# Mutating a nanobody against a bacterial DUF2283 protein

The surface this nanobody covers, on a bacterial DUF2283 domain-containing protein, is made of β-strands and adjoining loops. It is rich in aspartate and glutamate, with a few aromatic and small nonpolar side chains among them. All structures and binding effects described here are computed, not measured.

Target: MRLEYFPDTDTLYIQLTDVRGADAQEVAEDVVLDFDDKGNVIGIEIEHASRRMNLRDLHVSALPQAV

Starting nanobody: EVQLVESGGGLVQPGGSLRLSCAASGRTDSIYVMAWFRQAPGQEREFVAGINWRRGVTLYADSVRGRFTNSRDNSKNTLYLQMNSLRAEDTAVYYCAATSKYITLESITESTLDYWGQGTLVTVSS

Numbering runs sequentially along each chain, not by an antibody scheme. At the start, binder Tyr32 in CDR1 meets target Glu45, while Arg54 and Arg55 in CDR2 pair with target acids. CDR3 contributes Tyr102, Thr104 and Glu106, and framework residues Arg72 and Asn74 contact target Asp8. Each step mutates the working design, the best binder so far.

## Step 1: Tyr32Lys + Tyr102Arg + Thr104Ile + Ser107Ala

Introduced together, these mutations leave predicted affinity about the same. Arg102 gains salt bridges to target Asp34 and Glu45, and Lys32 trades tyrosine's hold on target Glu45 for a bridge to Glu47. Ile104 loses target Gly21, and Ala107 makes no lasting contact. Gains and losses may cancel, and the starting design stays.

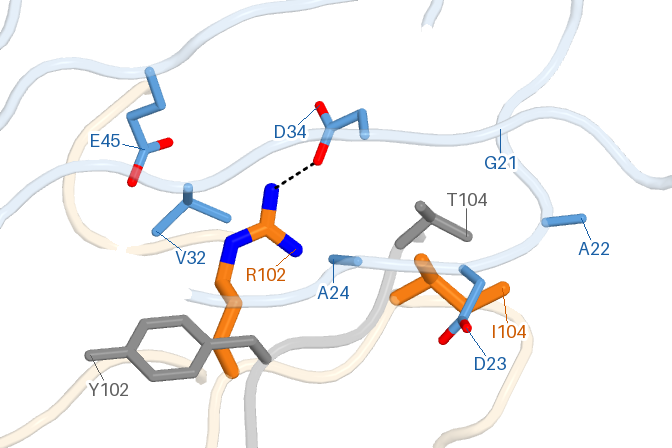
Thr104Ile and Tyr102Arg (old side chains gray, new orange) with target residues in blue, including Ala22, Asp34 and Glu45. Throughout, dashed lines are the polar contacts of just the one model drawn; the text goes by what most predictions agree on, which may be fewer bonds.

## Step 2: Thr104His

According to the prediction, Thr104His makes the binder better at holding the target. Histidine keeps threonine's contacts with target Gly21, Ala22 and Asp23 and also reaches Asp34. The larger ring probably covers this patch more fully. His104 enters the working design.

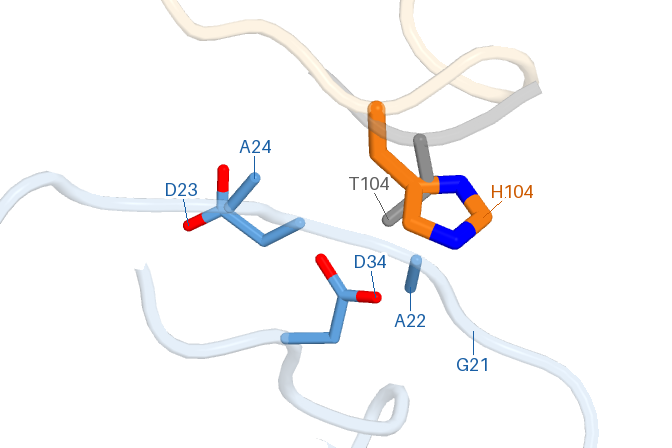
Thr104His beside target Gly21 to Ala24 and Asp34.

## Step 3: Asn52Ser + Tyr102Arg + His104Arg + Glu106Phe

This combination is predicted to make a looser binder and is dropped. Arg102 forms salt bridges with target Glu26 and Glu47, and Arg104 with Asp34. However, Arg104 leaves target Gly21, Phe106 cannot keep glutamate's bridge to target Arg20, and Ser52 loses a faint contact with target Glu45. Extra charge pairs do not guarantee a gain.

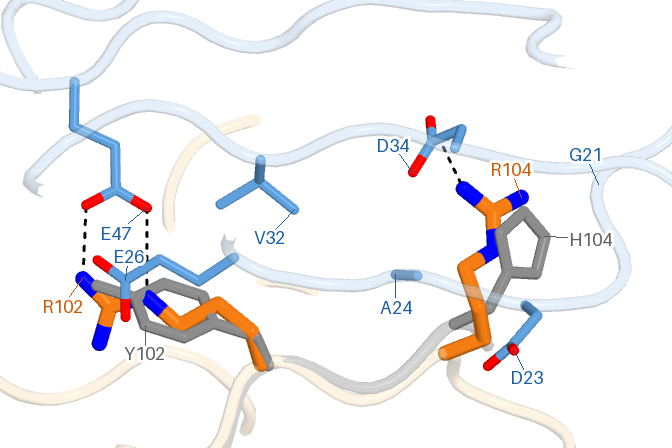
His104Arg and Tyr102Arg with target Gly21, Glu26, Asp34 and Glu47.

## Step 4: Arg54Tyr + Arg55Glu + Tyr102Arg + Glu106Leu

The computed verdict on this set is a large loss, so it is discarded. No reliable bound arrangement emerges. Binder Arg54 and Arg55 normally pair with target Glu47, Asp34 and Glu45, so removing both and adding an acid plausibly turns attraction into repulsion.

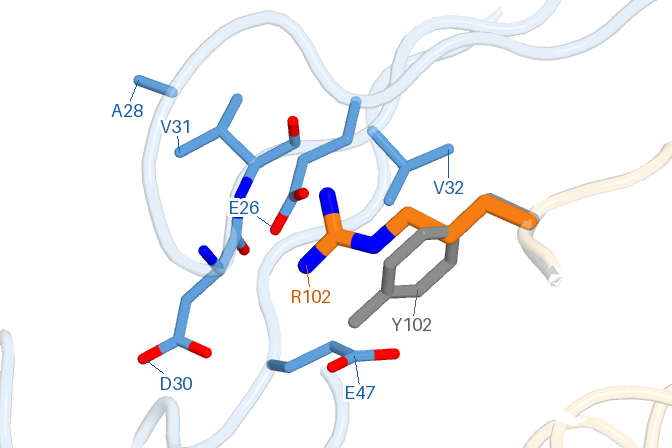
Tyr102Arg laid onto the earlier design's pose, near target Glu26, Val32 and Glu47.

## Step 5: Arg55Lys

What Arg55Lys produces is weaker predicted binding. Lysine still lies against target Phe6 and Tyr13 and bridges to Asp34 and Glu45, so the contacts do not explain the loss. Arginine's flat guanidinium group may fit better among the rings and acids. Arg55 stays.

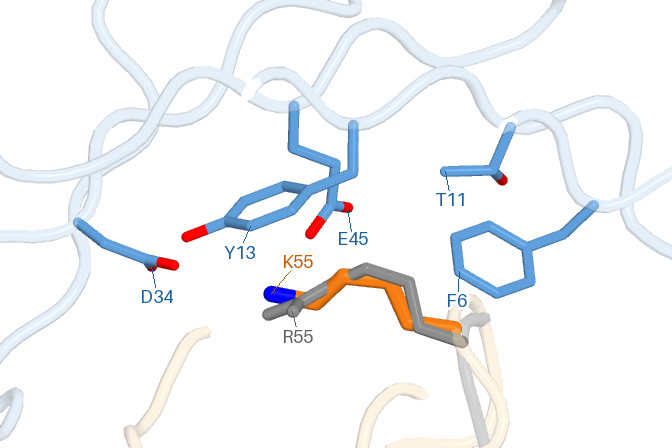
Arg55Lys among target Phe6, Tyr13, Asp34 and Glu45.

## Step 6: Tyr32Asp

Placed in the binder, Tyr32Asp severely compromises predicted affinity. Tyrosine rests against target Glu45 and hydrogen-bonds to it, whereas the mutant cannot be placed with confidence. Aspartate probably both forfeits the packing and repels that glutamate. Tyr32 is retained.

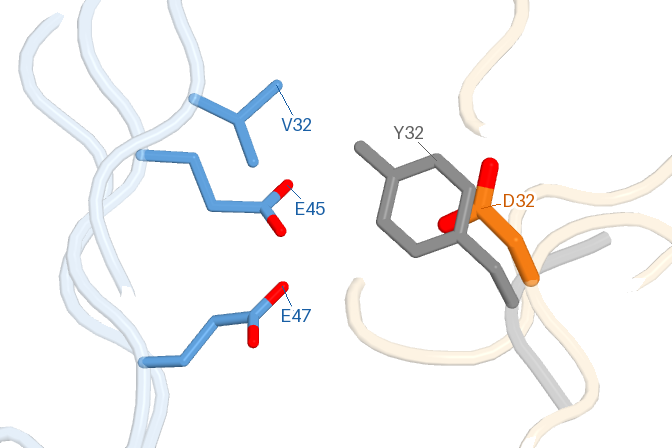
Tyr32Asp with target Val32, Glu45 and Glu47.

## Step 7: Arg55Tyr

The prediction has Arg55Tyr making the binder far worse at holding the target, with no dependable complex. Tyrosine could in principle pack against target Phe6 and Tyr13, but it has no positive charge for Asp34 and Glu45. The working design is unchanged.

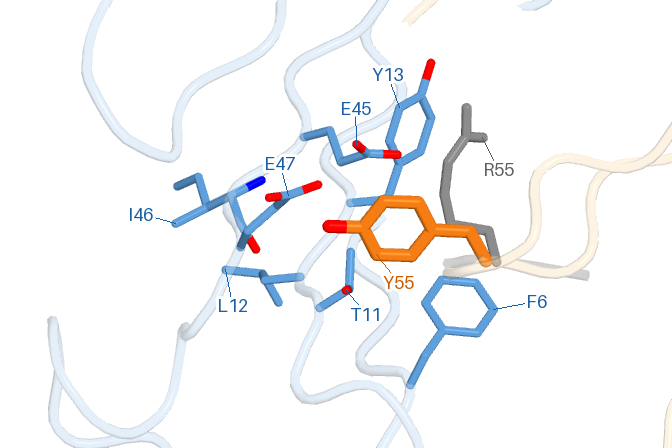
Arg55Tyr laid onto the earlier design's pose, near target Phe6, Tyr13 and Glu45.

## Step 8: Tyr102Lys

Tyr102Lys is expected to make a tighter binder. The working design's tyrosine touches target Glu26 and Val32 and hydrogen-bonds to Glu47. Lysine keeps the first two contacts and forms salt bridges to both glutamates, suggesting that a charged tip on a nonpolar stem suits this spot. Binder His104 also gains target Ala24. Lys102 is carried forward.

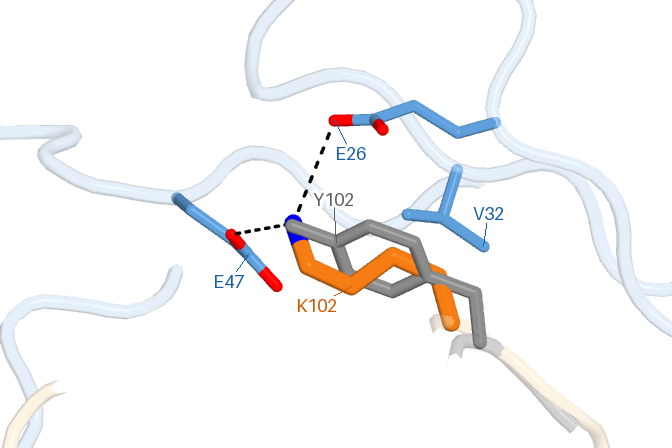
Tyr102Lys with target Glu26, Val32 and Glu47.

## Step 9: Arg54Ala

For Arg54Ala, the computed verdict is roughly neutral. Alanine loses the salt bridge to target Glu47 but keeps the backbone hydrogen bond to Thr9 and the packing against Thr11. The bridge seems dispensable, perhaps because binder Lys102 also engages that acid. The working design keeps arginine.

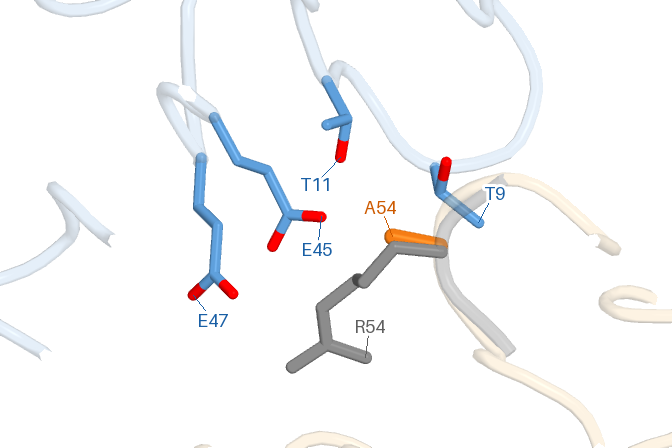
Arg54Ala with target Thr9, Thr11 and Glu47.

## Step 10: Arg54Ala + Arg55Lys + Ile103Val + His104Tyr

These mutations produce much weaker modelled binding and are rejected. Ala54 loses its bridge to target Glu47, and Lys55 bridges to Asp34 but not Glu45. Tyr104 adds a hydrogen bond to the backbone of target Gly21, while position 103 still only grazes Ala24. Arg55Lys, unfavorable alone, probably contributes to the loss.

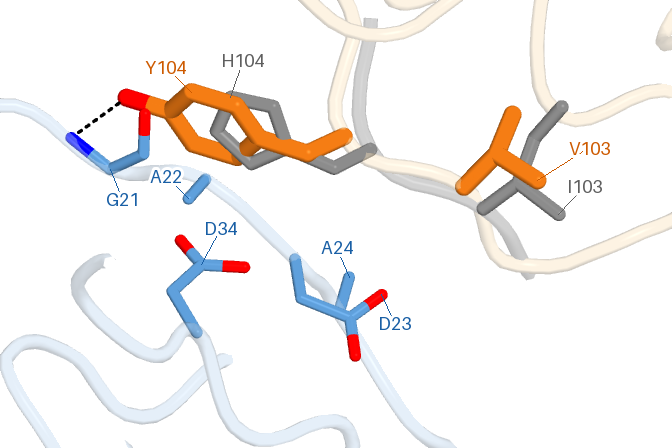
His104Tyr and Ile103Val beside target Gly21 to Ala24 and Asp34.

## Step 11: Lys102Arg

Introduced alone, Lys102Arg roughly conserves predicted affinity. Arginine keeps the packing against target Glu26 and Val32 and the salt bridge to Glu47. The bridge to Glu26 disappears at little apparent cost. Lys102 remains.

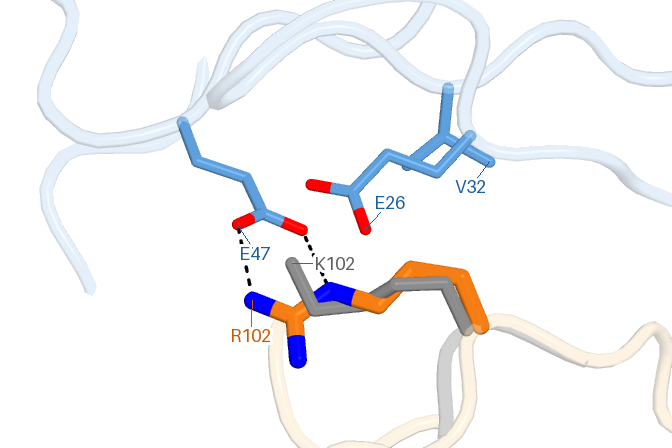
Lys102Arg with target Glu26, Val32 and Glu47.

## Step 12: Arg54Asn + Leu59Thr + Glu106Asn + Ser107Ala

According to the prediction, this set improves the binder's hold. Asn54 keeps the contacts with target Thr9 and Thr11 and replaces a salt bridge with hydrogen bonds to Glu45 and Glu47. Asn106 gives up the bridge to target Arg20 but rests against it and hydrogen-bonds to the Gly21 backbone. Thr59 and Ala107 make little or no contact.

The new amide hydrogen bonds may explain the gain, though no mutation is tested alone. All four join the working design.

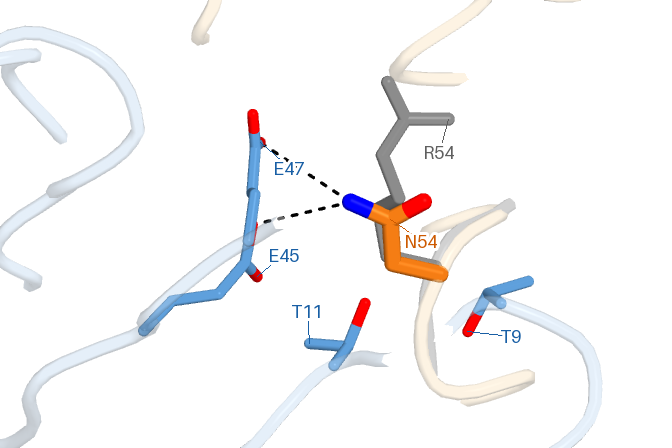
Arg54Asn with target Thr9, Thr11, Glu45 and Glu47.

## Step 13: Arg55Phe

Arg55Phe is predicted to make a far looser binder and is not kept. The ring contacts target Phe6, Thr11, Tyr13 and Glu45, but the salt bridges to Asp34 and Glu45 vanish. Binder Tyr32 and Asn54 also lose interactions with Glu45. Packing apparently cannot substitute for charge here.

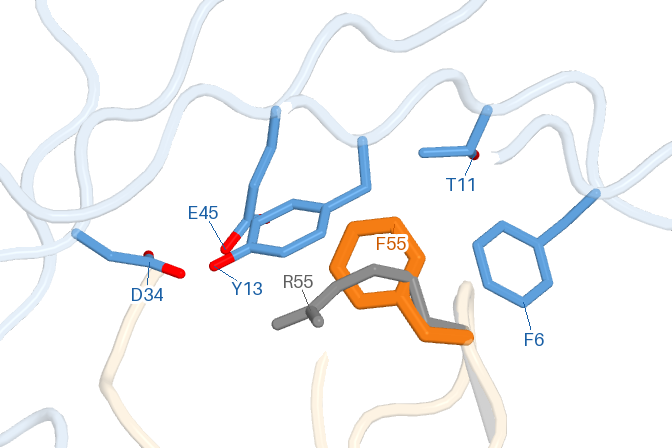
Arg55Phe among target Phe6, Tyr13, Asp34 and Glu45.

## Step 14: Tyr32Thr + Asn54Lys + Arg55Ile + Asn106Tyr

The predicted result of this set is a large loss, and it is set aside. Without a trustworthy complex, the new contacts are unknown. Binder Tyr32, Asn54 and Arg55 all engage target Glu45, so replacing them together may dismantle that network.

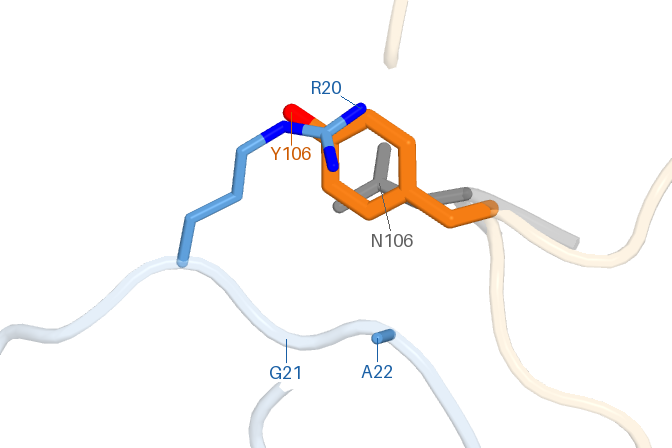
Asn106Tyr laid onto the earlier design's pose, near target Arg20, Gly21 and Ala22.

## Step 15: Asn54Arg + Lys102Arg + His104Leu + Thr109Asp

What this combination yields is much weaker predicted binding, so the working design stands. Arg54 regains the bridge to target Glu47 but loses the hydrogen bond to Glu45. Arg102 leaves target Glu26, Leu104 swaps target Asp34 for Ala24, and Asp109 has no stable contact. These modest shifts do not readily explain so large a drop.

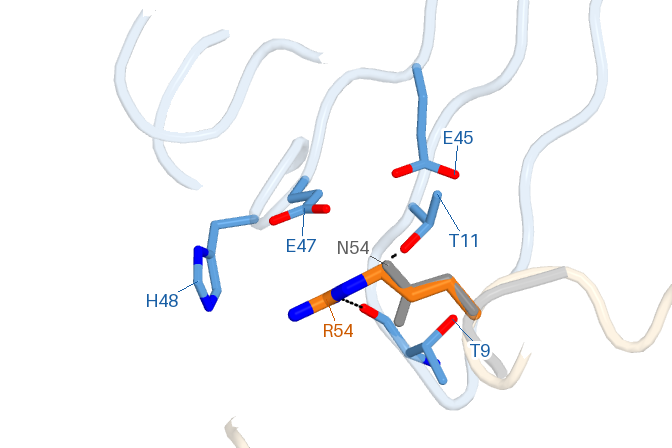
Asn54Arg with target Thr9, Thr11, Glu45 and Glu47.

## Step 16: Tyr32Ser + Lys102Arg + His104Gly + Ala107Met

Together, these mutations sharply reduce predicted affinity and are discarded. Ser32 no longer holds target Glu45, and Gly104 merely brushes the strand that histidine covers. Arg102 preserves lysine's contacts, and Met107 adds little. Losing the two rings is the likeliest cause.

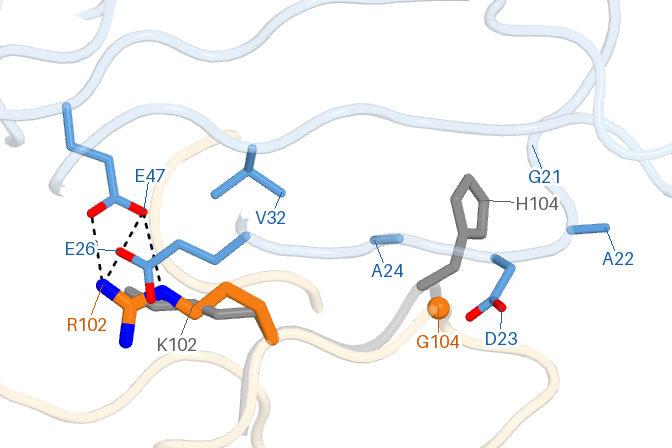
Lys102Arg and His104Gly with target Gly21 to Ala24, Glu26, Val32 and Glu47.

## Step 17: Lys102Arg

In this newer background, Lys102Arg is predicted to hold the target about equally well. Both side chains touch target Glu26 and Val32 and bridge to Glu47, although with arginine binder Asn54 loses its hydrogen bond to that acid. Lysine stays.

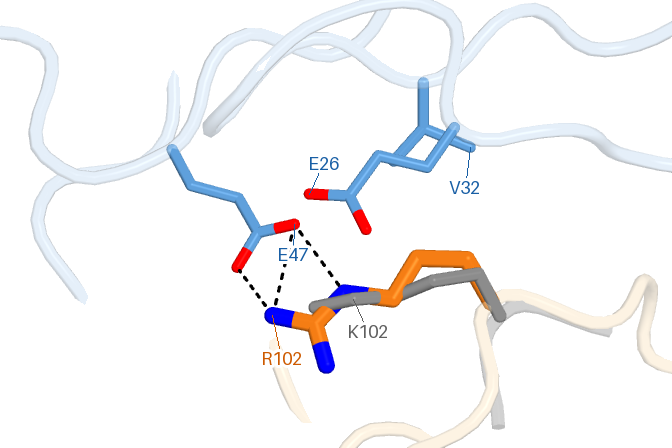
Lys102Arg beside target Glu26, Val32 and Glu47.

## Step 18: Trp53Tyr + Asn54Ala + Lys102Asp + Asn106Glu

This set is expected to make a far looser binder and is dropped. No convincing bound structure emerges. Asp102 would put a negative charge where lysine sits beside target Glu26 and Glu47, a plausible cause, though the other mutations may contribute.

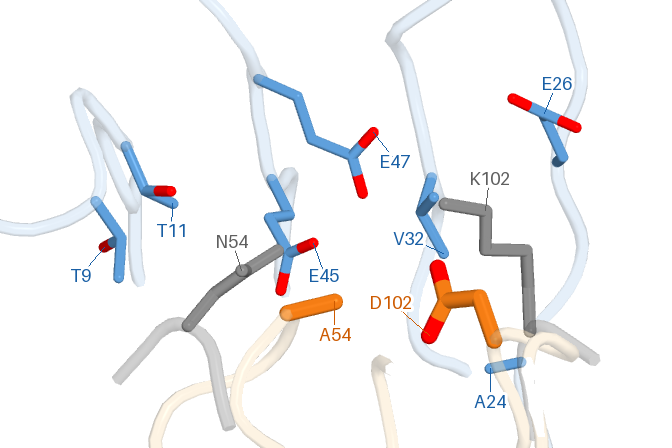
Lys102Asp and Asn54Ala laid onto the earlier design's pose, near target Thr9, Glu26, Glu45 and Glu47.

## The resulting design

The best design is that of step 12, predicted to bind far better than the start. It carries Arg54Asn + Leu59Thr + Tyr102Lys + Thr104His + Glu106Asn + Ser107Ala.

Final nanobody: EVQLVESGGGLVQPGGSLRLSCAASGRTDSIYVMAWFRQAPGQEREFVAGINWNRGVTTYADSVRGRFTNSRDNSKNTLYLQMNSLRAEDTAVYYCAATSKKIHLNAITESTLDYWGQGTLVTVSS

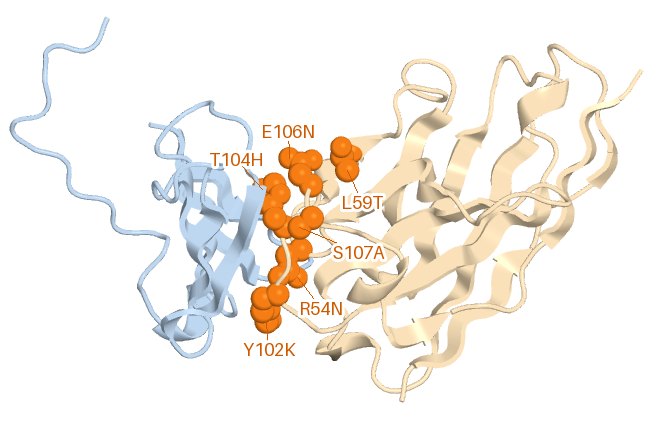
The final complex, with the target pale blue, the binder pale orange and the changed side chains as orange spheres.

## What this target wants

The predictions favor positive charges and hydrogen-bond donors placed precisely against the target's acids. Binder position 55 prefers arginine, which touches target Phe6 and Tyr13 while pairing with Asp34 and Glu45; even lysine falls short. Position 102 accepts either lysine or arginine, lying across target Val32 and pairing with Glu47.

Around these, the predictions favor Tyr32 against target Glu45 and His104 over target Gly21 to Asp23 and Asp34. Position 54 needs no charge once Lys102 is present. Asparagines at 54 and 106 appear suitable, though supported only as part of a group. Framework Arg72 and Asn74 hold target Asp8 but remain untested.

The modelled outcomes argue against an uncharged ring at binder position 55 and aspartate at 32. Less directly, they also discourage acids at 55 or 102 and very small side chains at 32 and 104.